# A minibinder against an H15 domain-containing protein

The surface this binder covers is a patch of helices and adjoining loops, where lysines and arginines surround a few valines and a leucine. It belongs to an H15 domain-containing protein from Onchocercidae, and the sequence shown may be just one domain.

Target sequence: MGGLTTKSSKKQSGTPGTPKARSKKQGKKIAKTHPSYSQMIKEAISALKDRKGSSRVAILKYISTRYQLGDNGKRVHSQLRLAIKKGIASGKFTLAKGAGVNGSFRLD

Starting binder, 72 residues: SFSPEEERRMIRMANRFLDRARRMSIDELRRLLRRIERILPAASPEKADELALQYLVYLQVLMRKERRAANQ

In silico complex, binder last:
């Protein structure tokens, strides 16, 4: 329920090293502002370089600061959880510590 | 994915977290996010899902507040 404003200001301003513009328009529809969740997870794990693996919240923090994931946090949570589960099952991610989606993950 | 019941429960929790996060200061949100980072590794699977959802909602609100403060 938004009722709200979003005075989203999206211009290229402010943040060196972040090519994403901070546009200020609502109503602008972009089909996709980020790669697949599987791809974003791979980028996060690679960038974090944690030898003990990267946790779900560490990955989430990284991708949230780098990409526009949308305002629906419950959807972002569900999509990330699903992509991690699928990636472990398919071998794209390796569980370094812990169990399942609440462990730490590395790339193979 | 989640069952329909679990999805509705997650939506209700996310809305409660959002309402609470909107009332918190940047410093309060930072402290809570650090607390979640510390306790998550030992949490049960179900609790970990709840904590990860809370983390995400609080982080998104924190980032919006930080962005507004930086753009003033």
């Amino acid at each position: 329920m938004g009722g709200l404003t979003t005075k989203s200001s999206k211009k290229q301003s402010g943040t060196p090293g972040t090519p994403k513009a901070r546009s200020k328009k609502q109503g602008k529809k972009i089909a996709k502002t980020h790669p697949s969740y599987s791809q974003m997870i791979k980028e996060a794990i690679s960038a974090l370089k944690d030898r003990k693996g990267s946790s779900r919240v560490a990955i989430l923090k990284y991708i949230s600061t780098r990409y526009q994931l949308g305002d629906n946090g419950k959807r972002v949570h569900s999509q990330l959880r699903l992509a991690i589960k699928k990636g472990i099952a398919s071998g794209k991610f390796t569980l370094a510590k812990g169990a399942g989606v609440n462990g730490s993950f590395r790339l193979d | 994915s989640f069952s329909p019941e679990e999805e509705r429960r997650m939506i209700r929790m996310a809305n409660r977290f959002l309402d609470r996060a909107r009332r918190m200061s940047i410093d309060e949100l930072r402290r809570l996010l650090r607390r979640i980072e510390r306790i998550l590794p030992a949490a049960s699977p179900e609790k970990a899902d709840e904590l990860a959802l809370q983390y995400l909602v609080y982080l998104q609100v924190l980032m919006r507040k930080e962005r507004r403060a930086a753009n003033q």

The binder makes most of its contacts through helix 3, with further contributions from helices 1 and 2. Structures and outcomes alike are computed rather than measured, so each change in binding is a model's judgement of the predicted interface. Every mutant carries one swap in the binder and is compared with the incumbent, the best design so far.

## 1. M63K

Met63, on binder helix 3, rests against the target's Ser64. Replacing it with lysine is predicted to weaken binding. The model cannot place this mutant with confidence, so its contacts are unknown. An extra positive charge plausibly suits this basic surface less well than neutral methionine.

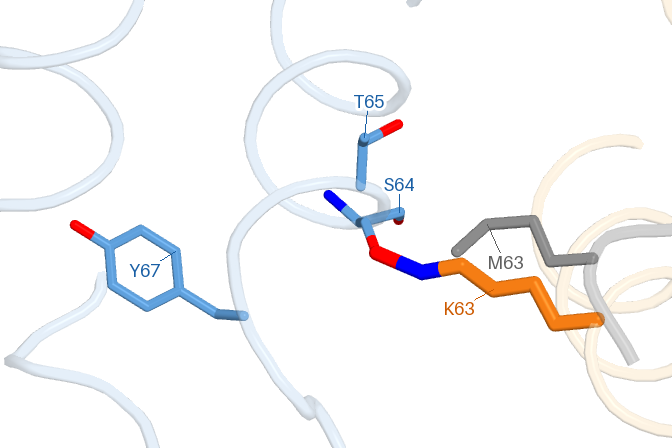
The M63K swap near target Ser64, Thr65 and Tyr67, with the old side chain in gray, the new one in orange and target residues in blue. Only one of the repeated predictions is pictured each time, with dashes for its possible hydrogen bonds; the text goes by what most predictions agree on, which may be fewer bonds.

## 2. R68D

Further along helix 3, Arg68 has no consistent contact with the target. With aspartate here, the modelled interface is essentially unchanged. Asp68 finds no lasting partner either, which probably explains why even a charge reversal matters so little.

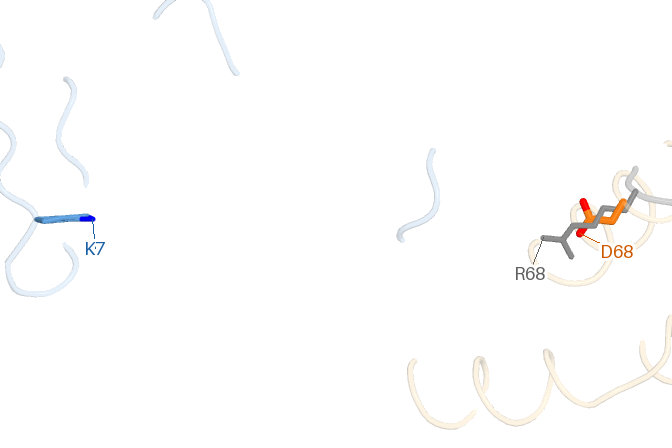
The R68D swap, shown with target Lys7.

## 3. L59I

Leu59 of helix 3 lies against the target's Lys61. The predicted effect of isoleucine is neutral, and the incumbent stays. Ile59 meets target Ser64 instead, while binder Tyr55 gains target Leu60 and binder Leu56 loses target Gly73. Similar hydrophobic side chains seem to offer equivalent ways of packing here.

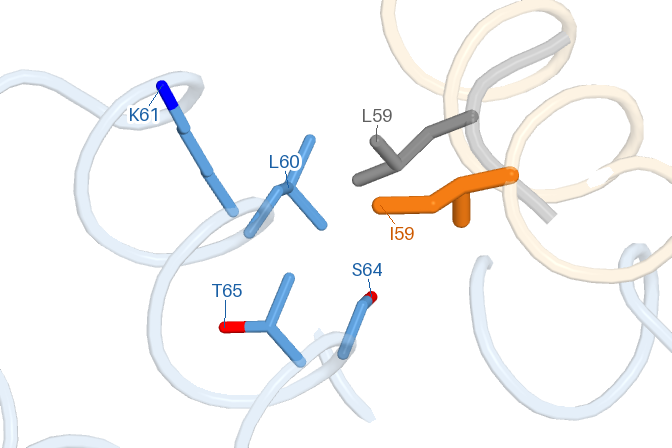
The L59I swap beside target Leu60, Lys61, Ser64 and Thr65.

## 4. D49S

Asp49, early in helix 3, forms salt bridges with the target's Arg56 and Arg81, packs against the latter, and makes a backbone hydrogen bond with target His77. On changing it to serine, the modelled interaction gets much weaker. No reliable binding arrangement emerges. Short, uncharged serine cannot replace a carboxylate between arginines, so the swap likely removes an anchor.

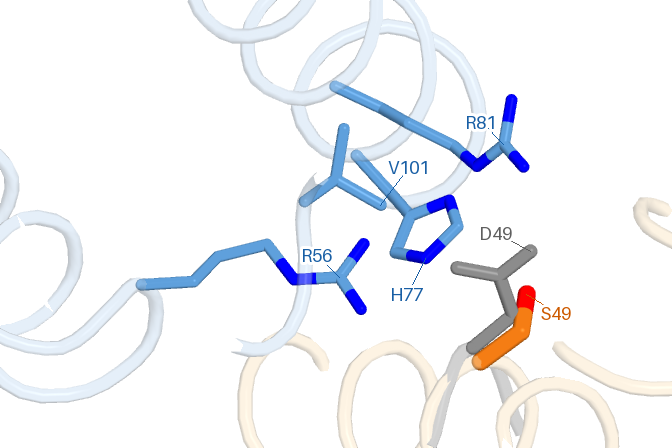
The D49S mutant laid onto the earlier design's pose, with target Arg56, His77, Arg81 and Val101.

## 5. P45F

Pro45, near the start of helix 3, only grazes the target's Asn102. With phenylalanine in its place, the modelled interface deteriorates. The docking becomes uncertain, leaving no contacts to interpret. A bulky aromatic ring may fit poorly at this polar edge.

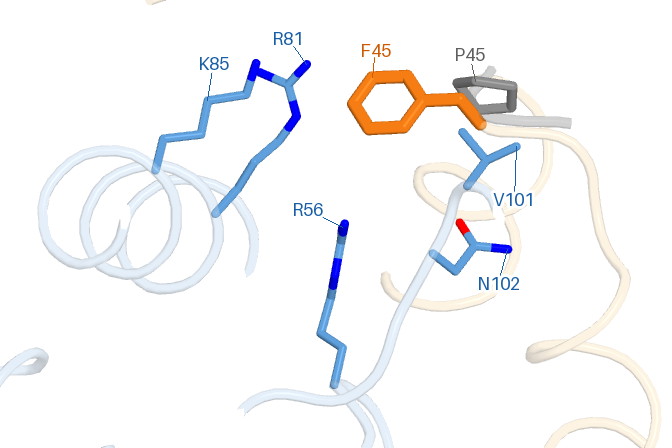
The P45F swap near target Arg56, Arg81, Lys85, Val101 and Asn102.

## 6. E37N

Glu37, on helix 2, makes marginal contact with the target's Val57 and Lys61. Asparagine here has a negative predicted effect. The model settles on no dependable pose, and the faint original contacts do not tell us why.

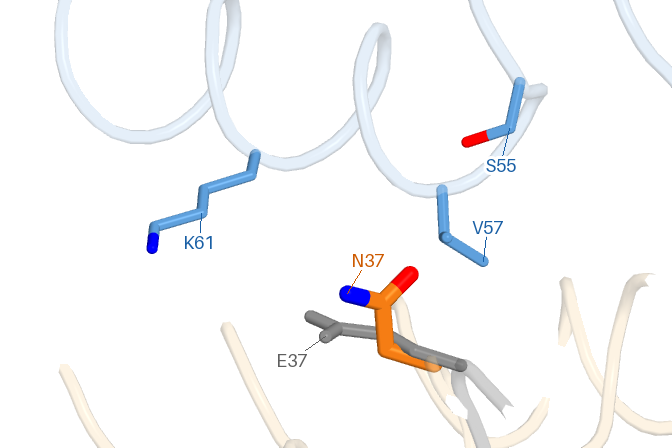
The E37N swap with target Ser55, Val57 and Lys61.

## 7. I11S

On helix 1, Ile11 packs against the target's Lys74. A swap to serine is predicted to strengthen binding greatly, and this mutant becomes the incumbent. Ser11 hydrogen-bonds to Lys74. A small polar group probably accommodates the lysine's charged tip better than a branched hydrocarbon does.

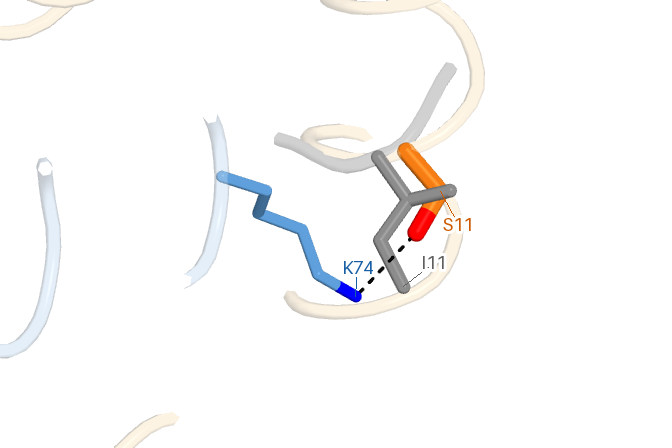
The I11S swap next to target Lys74.

## 8. A48R

Ala48 of helix 3 sits against Asn102 in a target loop. When it becomes arginine, the modelled interface deteriorates sharply. The binder no longer has a trustworthy placement. Arginine likely crowds a space suited to a methyl group, and it brings positive charge near target Arg56.

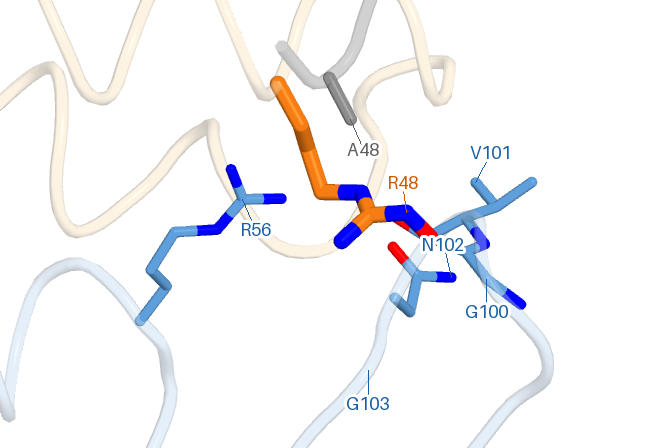
The A48R swap beside target Arg56, Gly100, Val101, Asn102 and Gly103.

## 9. E37T

In the incumbent, which carries I11S, Glu37 forms a salt bridge with the target's Lys61. With threonine, the modelled interaction gets stronger, so E37T is carried forward too. Thr37 only brushes target Val57, and binder Leu59 regains contact with target Lys61.

The salt bridge is evidently dispensable, and better packing nearby may outweigh it. Removing the charge cannot be the whole explanation, because asparagine also removes it, albeit in the starting design. The contacts do not resolve that difference.

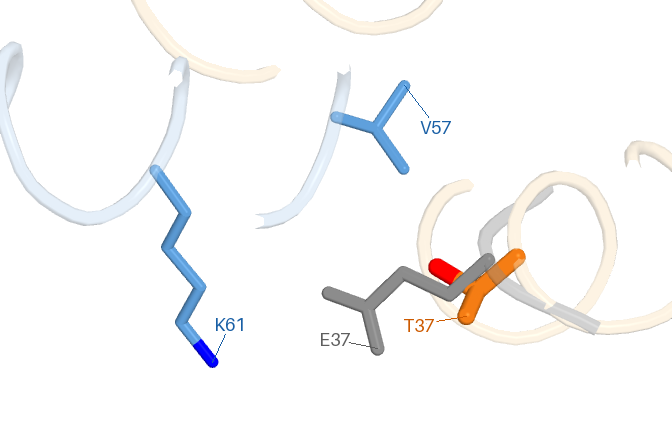
The E37T swap with target Val57 and Lys61.

## 10. P45E

Pro45 now has no persistent contact with the target. Introducing glutamate leaves predicted binding about where it was, and proline is retained. Glu45 comes just within reach of target Arg81 without forming a salt bridge, and binder Phe2 picks up target His77. This edge appears to tolerate a flexible polar side chain more readily than the earlier aromatic ring.

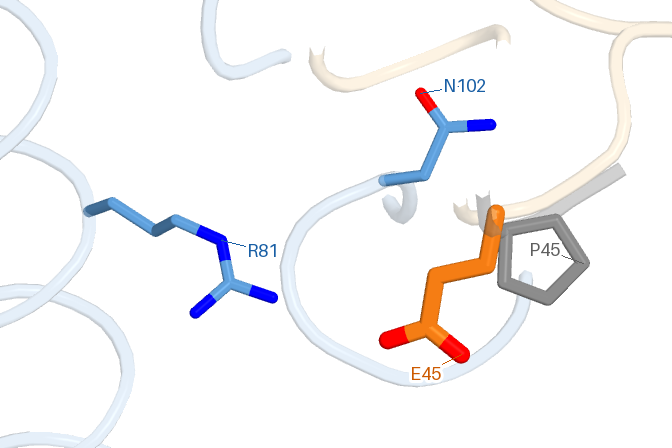
The P45E swap near target Arg81 and Asn102.

## 11. S11I

Ser11, which in the current incumbent touches the target's Lys74 only lightly, is changed back to isoleucine. The predicted effect is strongly negative, so serine stays. Ile11 and binder Leu53 both pack against Lys74, but binder Glu7 loses its salt bridge to that lysine and binder Met10 loses its packing there. Serine's value may therefore lie less in its own hydrogen bond than in leaving its neighbours room to engage the lysine.

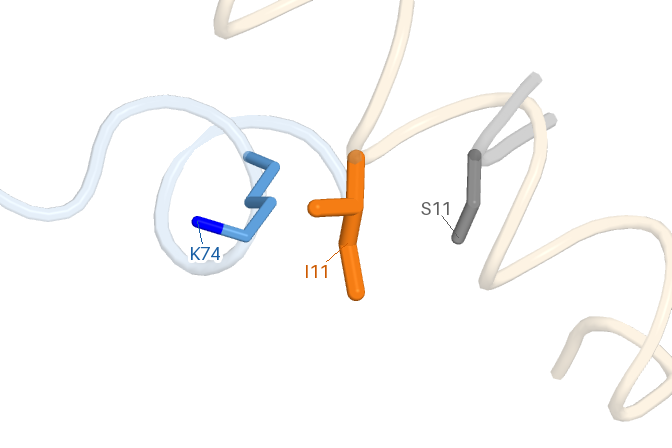
The S11I swap beside target Lys74.

## 12. L56V

Leu56, in the middle of helix 3, nestles against the target's Leu60, Gly73, Val76 and His77. Shortening it to valine improves the modelled interface, and L56V joins I11S and E37T in the incumbent. Val56 gives up His77 but keeps the others. Binder Leu53 gains target Lys74, and binder Tyr55 gains target Leu60. The smaller hydrophobe may let the surrounding helix settle more snugly.

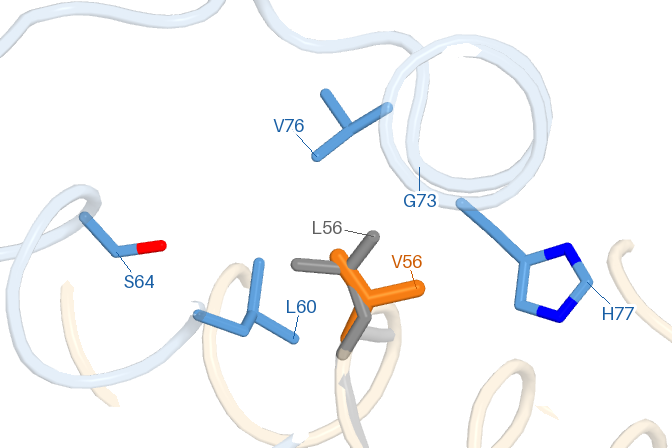
The L56V swap among target Leu60, Ser64, Gly73, Val76 and His77.

## 13. Y55L

Tyr55 of helix 3 covers the target's Val57 and Leu60. Leucine is predicted to weaken binding substantially. Leu55 retains only Val57, and the changes spread. Binder Leu40 shifts from target Val57 to Asn102, and binder Asp49 loses its salt bridge to target Arg56 and its hydrogen bond to target His77.

New packing of binder Val56 on target His77 and binder Leu59 on target Leu60 does not compensate. The broad ring probably helps hold the binder in register.

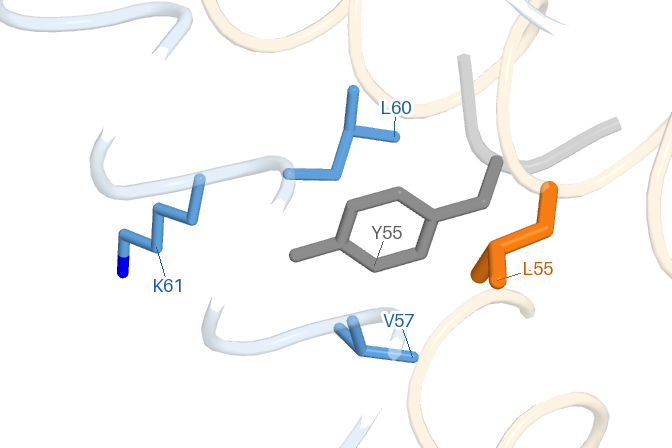
The Y55L swap with target Val57, Leu60 and Lys61.

## 14. Q60D

Gln60, on helix 3, hydrogen-bonds to the backbone of the target's Gly70 and Gly73. With aspartate, the modelled interaction becomes far weaker. Asp60 holds no stable contact, although binder Tyr55 gains target Lys61 and binder Met63 gains target Thr65. Aspartate is shorter and lacks the amide hydrogen-bond donor, so it likely cannot grip this backbone. Its charge may also sit badly near target Asp71.

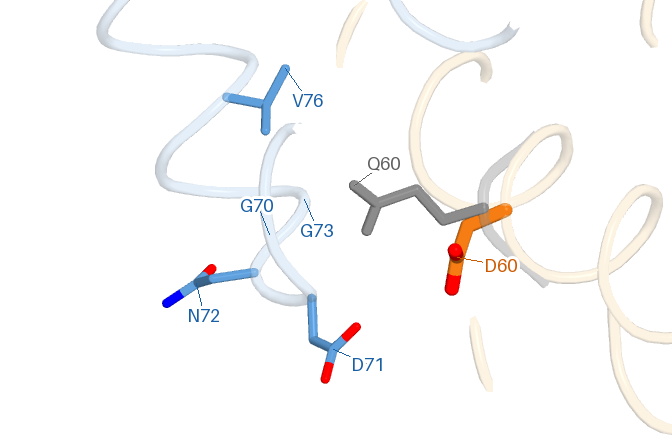
The Q60D swap facing target Gly70, Asp71, Asn72, Gly73 and Val76.

## 15. Q60R

The same Gln60, bonded to the backbone of target Gly70 and Gly73, is now replaced by arginine. The predicted effect is large and negative. Arg60 keeps the bond to Gly70 but loses the one to Gly73. Since both charges fare poorly, the site seems to call for the particular reach of glutamine and its neutral amide, which can both donate and accept hydrogen bonds.

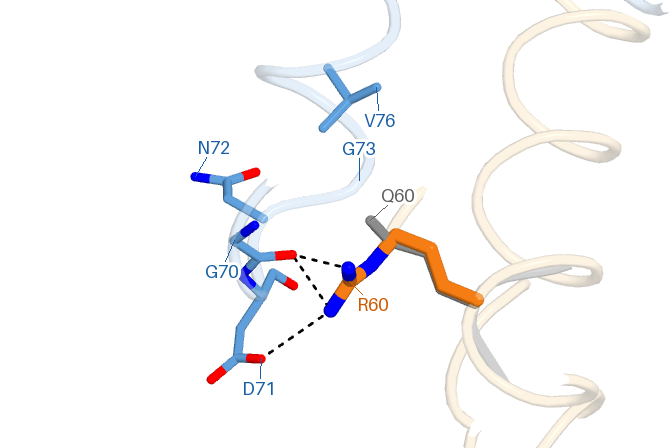
The Q60R swap facing target Gly70, Asp71, Asn72, Gly73 and Val76.

## 16. M24F

Met24 lies in a binder loop and has no regular contact with the target. Phenylalanine makes no appreciable difference to predicted binding, and the incumbent stands. Phe24 also stays clear of the target. The salt bridge between binder Arg64 and target Asp71 disappears, which suggests that it contributes little.

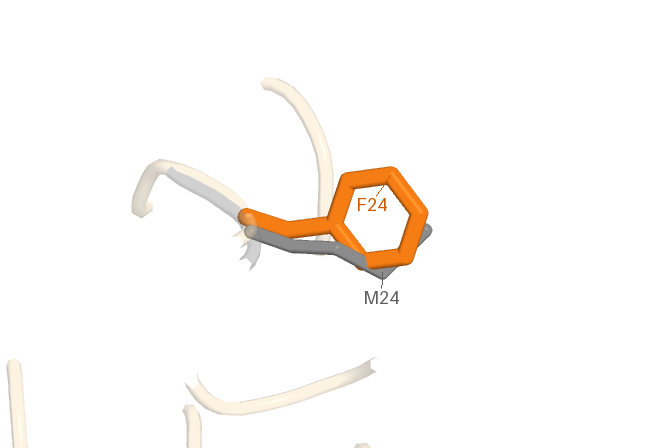
The M24F swap, with no target residue close enough to be drawn.

## 17. A14D

Ala14, on helix 1, is in slight contact with the target's Lys74. Under a swap to aspartate, the modelled interface deteriorates markedly. Asp14 presses against Lys74 without forming a salt bridge, and binder Tyr55 gains target Lys61. The contacts give no clear cause, though a partly buried, unpaired carboxylate could be costly.

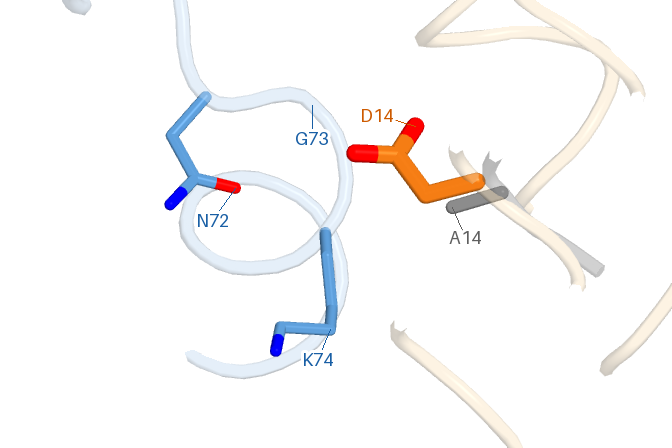
The A14D swap near target Asn72, Gly73 and Lys74.

## The final design

The best design overall is I11S/E37T/L56V. Its interface is confidently modelled, and it is predicted to bind far more strongly than the starting design.

Final sequence: SFSPEEERRMSRMANRFLDRARRMSIDELRRLLRRITRILPAASPEKADELALQYVVYLQVLMRKERRAANQ

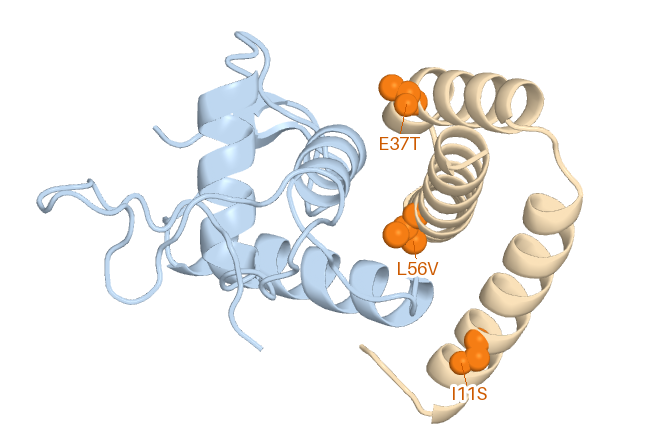
The whole final complex, with the target in pale blue, the binder in pale orange and the side chains that differ from the start as orange spheres.

## What this target wants from a binder

The predictions favor a helix 3 held by polar anchors around a hydrophobic middle. Binder Asp49 supplies a carboxylate to target Arg56 and Arg81, while binder Gln60 offers a neutral amide to the backbone of target Gly70 and Gly73. Between them, the binder does best with an aromatic Tyr55 over target Val57 and Leu60, and a compact Val56 against target Leu60, Gly73 and Val76. Binder position 59 takes leucine or isoleucine.

Around target Lys74, the predictions favor small, uncharged binder residues, Ser11 and Ala14, with binder Glu7, Met10 and Leu53 also engaging the lysine. Elsewhere on the binder, they prefer alanine at 48, methionine over lysine at 63, and threonine at 37.

The binder changes to avoid are removing the carboxylate at 49 or the ring at 55, adding bulk at 11 or 48, placing an aromatic at 45 or asparagine at 37, and putting either charge at 60. Although the target is basic, adding acid is no general remedy: in these models it is neutral at binder positions 45 and 68 and strongly unfavorable at 14 and 60.